# Designing a minibinder against a HicB-like antitoxin

A tyrosine projects from a helix of the target, offering a binder both an aromatic face and a hydroxyl group. Around it lie methionines, a strand bearing more aromatic rings, and a rim of acidic side chains. The target is the HicB-like antitoxin of toxin-antitoxin system domain-containing protein from Anoxybacillus, and the binder is a 76-residue miniprotein.

Target sequence: MAVYQFYAIIQKDEEDDGYIVTFPDLDNCFTYGETLVEAVEMAEDVLLTMLDYMEEIGEDIPVASSVEKFKELLPSGASLVNIEIDTDTLTNVS

Starting binder: QDILVVFADRNGRRLDMEEMLKVAKEEGLLDPARMLEELREMIEDEGRSMREIIKAAGSLRKSLRKYGFRMMMREQ

The two are predicted to dock like this:
Amino acid sequence: MAVYQFYAIIQKDEEDDGYIVTFPDLDNCFTYGETLVEAVEMAEDVLLTMLDYMEEIGEDIPVASSVEKFKELLPSGASLVNIEIDTDTLTNVS
Amino acid sequence: QDILVVFADRNGRRLDMEEMLKVAKEEGLLDPARMLEELREMIEDEGRSMREIIKAAGSLRKSLRKYGFRMMMREQ
Repeated sequence: MAVYQFYAIIQKDEEDDGYIVTFPDLDNCFTYGETLVEAVEMAEDVLLTMLDYMEEIGEDIPVASSVEKFKELLPSGASLVNIEIDTDTLTNVS
Repeated sequence: QDILVVFADRNGRRLDMEEMLKVAKEEGLLDPARMLEELREMIEDEGRSMREIIKAAGSLRKSLRKYGFRMMMREQ
């Protein structure tokens, strides 16, 4: 199980140009980016960090939902982004 | 709502907020150190919105990532 995939909901912040990231299958996991590109990068980073943490402490990692579960539930103006990370690729960071 | 913040150093060792702040100061990482102090105060401030905390945490994560440190924040 080296590769994990979870959908993130990326919503533009109402008070500035930044973006709030949440994970519907990890309802206590979130982050923020100042641009859409940064928000996706931060989503990848926080998901990797969260999953590494959960593996370390032995917390069960939930089963990711398919896109069909979310396609009609998206808030207006939100993006649904598939975030894929591989816990075995931690050494690819400089 | 209670907020948990966890950091990891370059070796994957977990750090809490105070340990991370100490490391940032010892390594002279002035911007992360300032952001850590600000985030700690925001989390303890009952008048702060979750939106403001999430934004501050995101900026801190980006800053720490440049130096090889990881960070997550979750609502409990």

The structures described here, and every gain, loss or tie, are computational estimates rather than measurements. The binder initially engages mainly through its third helix and third strand. Each round mutates the parent sequence, meaning the best design so far, and only a variant that outranks it is carried forward.

1. K55->D reverses a charge on the binder's third helix, where the lysine lies against target Y32 and forms salt bridges with target D13 and D16. The mutation is predicted to destabilize the complex. No reliable binding arrangement emerges, plausibly because the aspartate is repelled by the carboxylates that attracted the lysine.

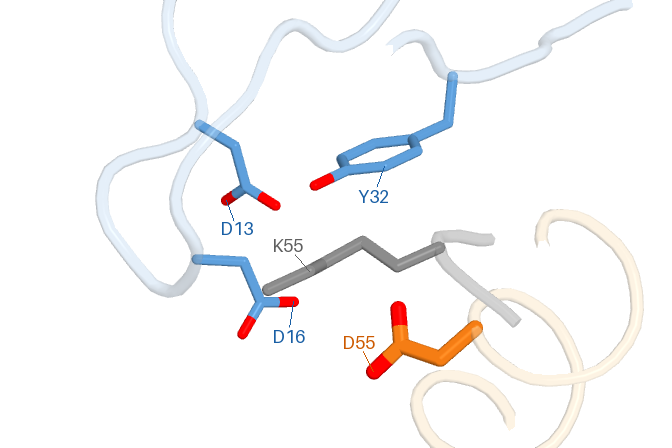
K55->D is shown with target D13, D16 and Y32, with the old side chain gray, the new one orange and target residues blue. Here and below, any dashes link polar atoms that lie close in one sampled model; only those that persist from model to model count as bonds in the text.

2. M72->R alters the binder's third strand, where the methionine rests on T49, M50 and Y53 of the target helix. The variant ranks worse and cannot be placed on the target with confidence. This patch is largely nonpolar, so burying a charged group there probably costs more than it returns.

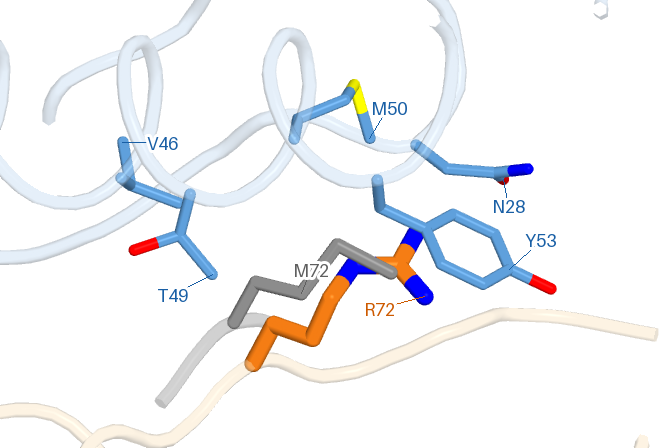
M72->R is shown beside target N28, V46, T49, M50 and Y53.

3. R51->K/K55->L/M73->D changes an arginine paired with target D13, the lysine that meets target D13, D16 and Y32, and a methionine lying on target F30. Together they are computed to be unfavorable, and the binding geometry becomes uncertain. Removing the lysine's charge or setting a carboxylate against a phenyl ring could each do harm, but this round cannot apportion the blame.

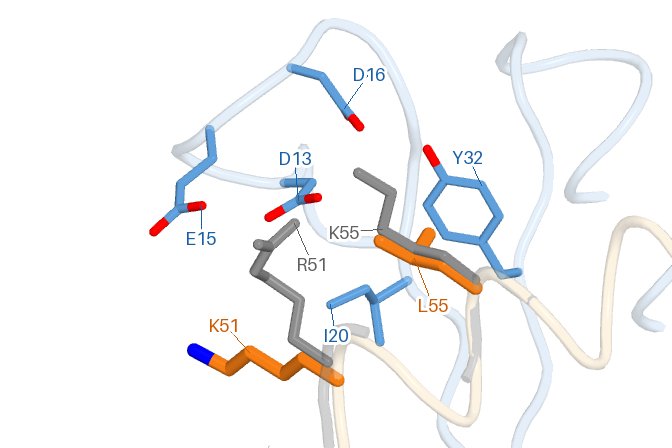
K55->L and R51->K are laid onto the parent's pose, near target D13, E15, D16, I20 and Y32.

4. R51->K now comes alone, exchanging the partner of target D13 for another cation. It ranks about the same, so the parent sequence stands. The lysine still pairs with D13 and reaches target E15 and I20, while binder R65 picks up target E41. Either base seems adequate here, which points to the other mutations as the trouble in round 3.

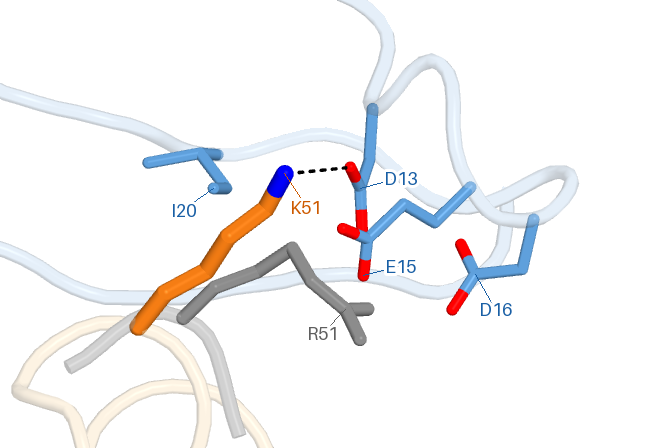
R51->K is shown with target D13, E15, D16 and I20.

5. I3->L moves a methyl branch in a loop near the binder's amino terminus, where the isoleucine has no lasting contact with the target. The effect is computed to be neutral, and the mutation is set aside. The leucine also stays clear of the target, and binder M50 loses touch with target F30 at no evident cost.

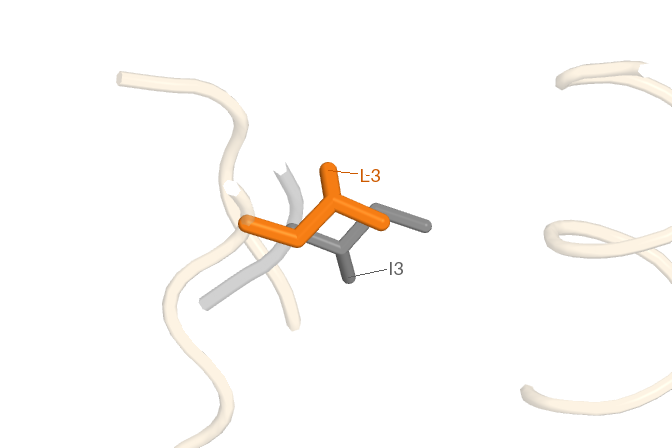
I3->L is shown with no target residue near enough to draw.

6. S59->R/M72->V/E75->P replaces a helix serine with no stable partner, the methionine on target T49, M50 and Y53, and a loop glutamate that grazes target N28 and F30. The combination is predicted to boost binding and becomes the parent sequence. R59 pairs with target D16 and leans on Y32, V72 keeps target T49 and M50, and P75 meets target N28. Nearby, binder R70 gains target T49, R74 trades target N28 for Y53, and R61 loses its salt bridge to target D45. Another cation at the acidic rim and a stiffer loop are both plausible benefits, though no single mutation can be credited.

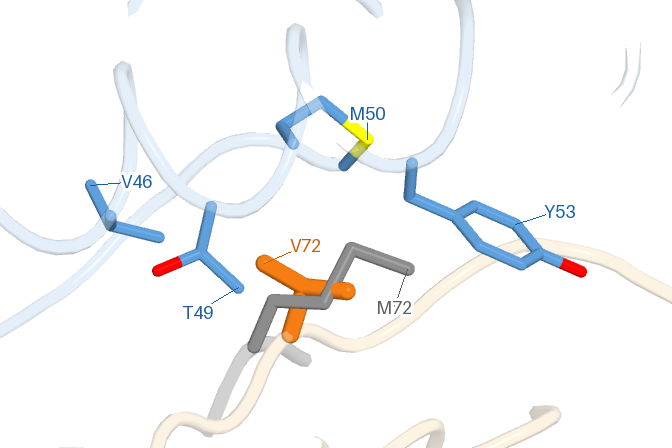
M72->V is shown against target V46, T49, M50 and Y53.

7. R61->Q shortens and neutralizes a third-helix arginine that hydrogen-bonds to the target's T31 and F30 backbone while lying across its M42 and V46. The change is predicted to diminish binding. Glutamine preserves the hydrogen bonds but leaves M42 and V46, and new contacts elsewhere, including binder V72 on V46, do not compensate. Arginine's reach, its charge or both seem to matter.

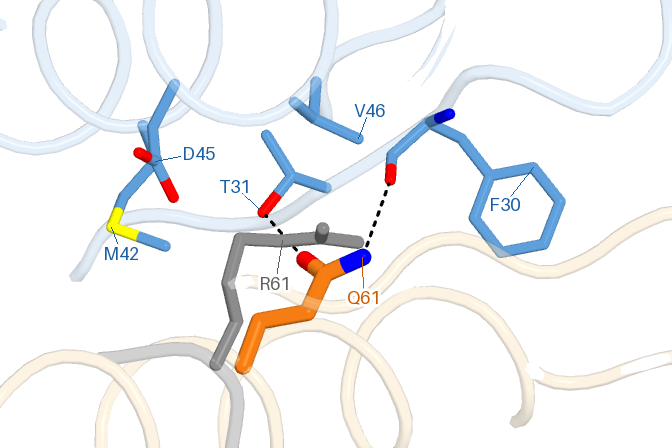
R61->Q is shown among target F30, T31, M42, D45 and V46.

8. R74->E reverses a charge in the binder's terminal loop, where the arginine covers target M50 and Y53 and forms a salt bridge with target E59. The variant ranks far better and is adopted as the parent sequence. E74 lies against target Y53 and hydrogen-bonds to it, and also makes a backbone hydrogen bond to target N28. Binder P75 shifts from N28 onto target M50 and Y53, and binder R70 reaches target L90. The loop appears to settle into a closer fit that is worth more than the lost salt bridge.

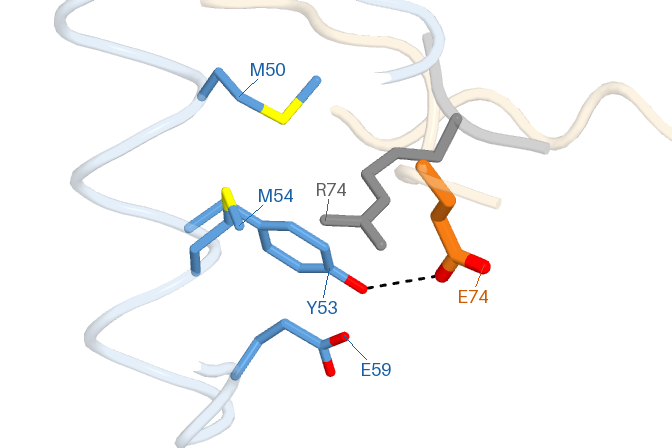
R74->E is shown with target M50, Y53, M54 and E59.

9. D2->N/R61->Q/E74->R alters a loop aspartate with no regular target partner, the arginine spanning the target's strand and helix, and the glutamate bonded to target N28 and Y53. The set is predicted to destabilize the complex greatly. N2 stays unengaged, Q61 again gives up target M42 and V46, and R74 returns to target E59 as P75 withdraws from target M50 and Y53. Rounds 7 and 8 suggest that positions 61 and 74 account for the damage.

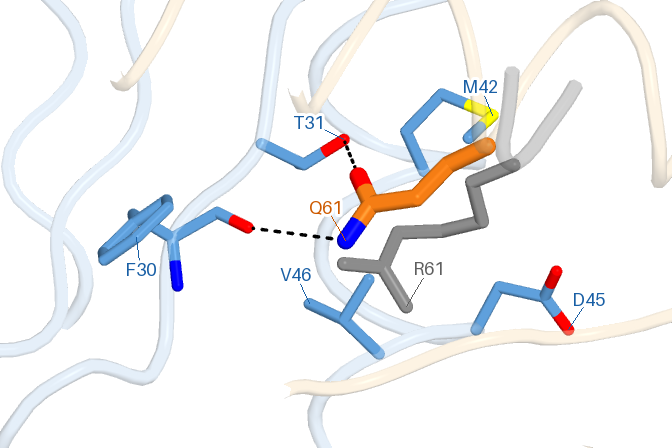
The R61->Q mutation of this variant is shown with target F30, T31, M42, D45 and V46.

10. R61->Q is tried alone with E74 in place, again replacing the arginine that touches target F30, T31, M42 and V46. It is computed to be unfavorable. This time glutamine hydrogen-bonds to target T31, D45 and the M42 backbone, and stays against M42, but misses F30 and V46. Even with other polar partners, it apparently cannot stand in for a long cation.

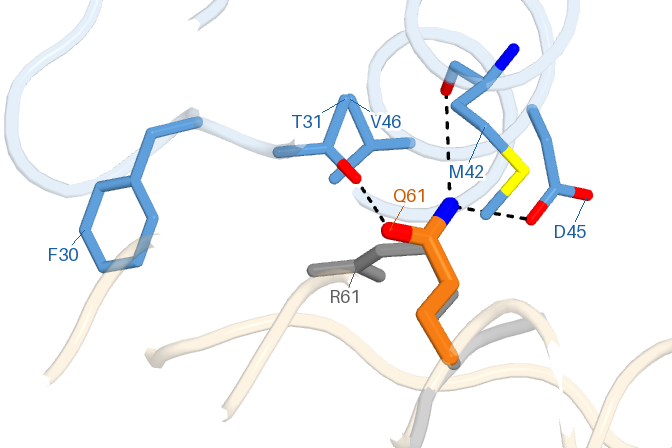
R61->Q is drawn beside target F30, T31, M42, D45 and V46.

11. I54->Y puts an aromatic ring where a third-helix isoleucine sits on target F30. The variant ranks far worse. Tyrosine keeps F30 and adds target T22, but binder M50 comes off F30 and binder R14 loses a salt bridge to target D52. The larger ring probably crowds the interface and shifts the binder.

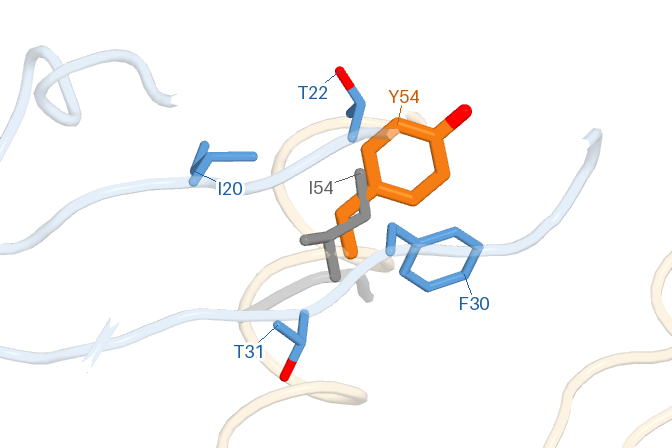
I54->Y is shown with target I20, T22, F30 and T31.

12. R61->S leaves a small hydroxyl side chain in place of the arginine linking target F30 and T31 with M42 and V46. This is predicted to diminish binding sharply. Serine only brushes target M42 and D45. The penalty exceeds glutamine's, consistent with losing the hydrogen bonds as well as the length and charge.

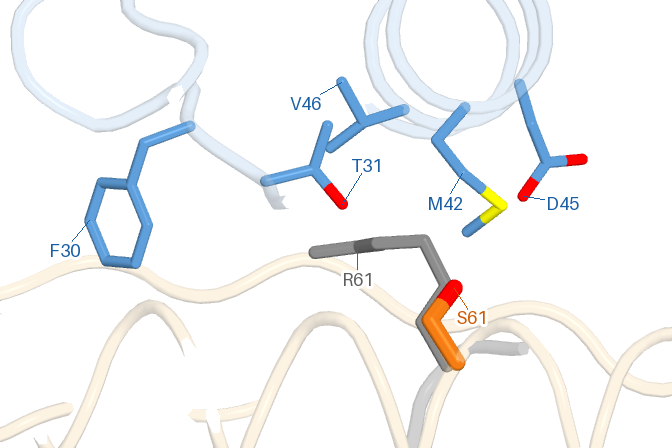
R61->S is shown among target F30, T31, M42, D45 and V46.

13. I3->L returns on the current parent sequence, whose isoleucine still has no persistent target contact. The mutation is predicted to stabilize the complex and is carried forward. Leucine now rests against target N28, and binder I54 gains target I20. Since the same exchange is neutral in round 5, its value probably depends on the intervening mutations, which rearranged the binder's terminal loop around N28.

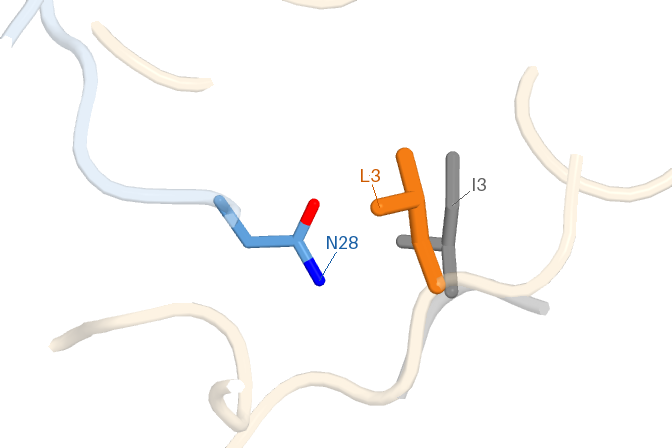
I3->L is shown next to target N28.

14. G58->E adds a charged side chain to the third helix, where glycine lightly touches target T31, Y32 and M42. It is computed to be highly unfavorable, and no dependable complex is obtained. Glycine likely lets the helix approach closely, whereas glutamate would need room and would bring negative charge near target E38.

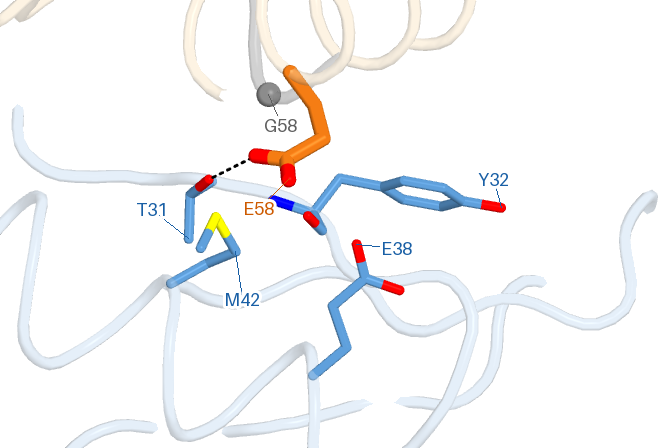
G58->E is shown with target T31, Y32, E38 and M42.

15. E18->D shortens an acidic residue on the binder's first helix that does not engage the target. The ranking is essentially unchanged, and the parent sequence stays. Aspartate finds no partner either, as expected away from the interface, although binder I54 slips off target I20.

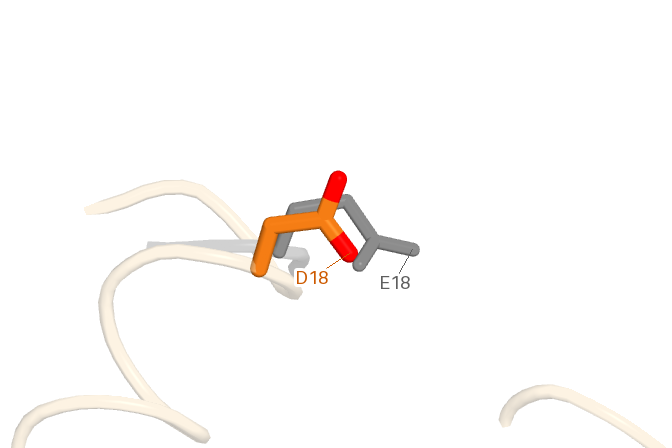
E18->D is shown without target residues, none being close enough to draw.

16. M50->D/V72->L/M73->I changes the binder methionine lying on target F30, the valine on target T49 and M50, and the methionine on target N28 and F30. The net effect is computed to be neutral, so none is kept. D50 disengages, L72 extends to target Y53, and I73 retains N28 and F30, while binder V6 and P75 lose Y53. The strand's nonpolar character is preserved, which may explain the tolerance, though gains and losses could also cancel.

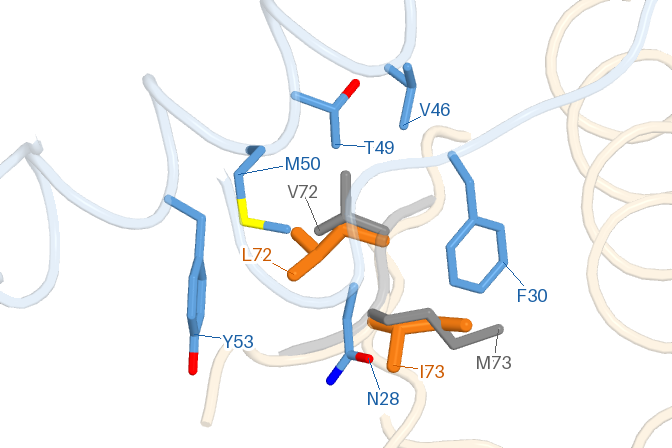
V72->L and M73->I are shown with target N28, F30, V46, T49, M50 and Y53.

17. M73->V substitutes a shorter, branched residue for the methionine against target N28 and F30. It ranks level with the parent sequence and is not adopted. Valine holds the same partners, and binder V72 gains target Y53. A modest nonpolar side chain seems sufficient here.

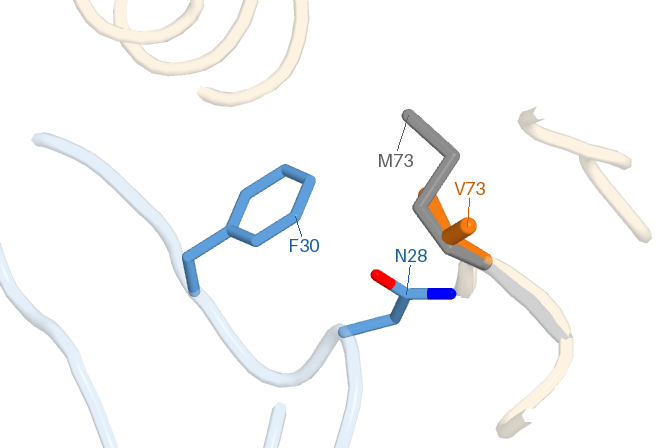
M73->V is shown beside target N28 and F30.

The best design overall comes from round 13 and carries I3->L/S59->R/M72->V/R74->E/E75->P. It ranks far better than the start, and its interface is predicted with confidence.

Final binder: QDLLVVFADRNGRRLDMEEMLKVAKEEGLLDPARMLEELREMIEDEGRSMREIIKAAGRLRKSLRKYGFRMVMEPQ

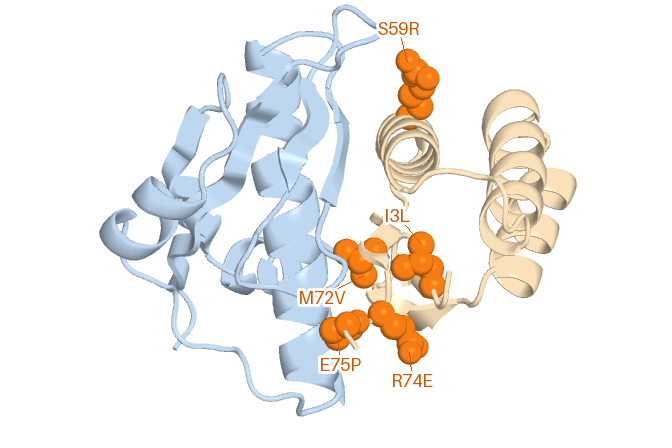
The whole final complex is shown with the target pale blue, the binder pale orange and side chains that differ from the start as orange spheres.

Against this target, the predictions favor a binder helix that presents cations to the acidic rim. Binder R51 meets target D13 and E15, with lysine serving equally well; K55 meets D13 and D16; R59 meets D16 and E34; and K62 and R65 meet E38 and D45, respectively. Binder position 61 does best with arginine, which hydrogen-bonds to the target's strand while lying across its helix. Close approach appears to call for glycine at 58 and a compact hydrophobe such as isoleucine at 54.

Along the binder's third strand, the models favor nonpolar side chains at 72 and 73, with some latitude in shape, next to R70 on target D45 and T49. Target Y53 is best served by binder E74 and P75, with V6 and R14 alongside, and in that setting leucine at 3 is preferred against target N28. The predictions argue against acids at binder positions 55 and 58, arginine at 72 or 74, tyrosine at 54, and short neutral side chains at 61.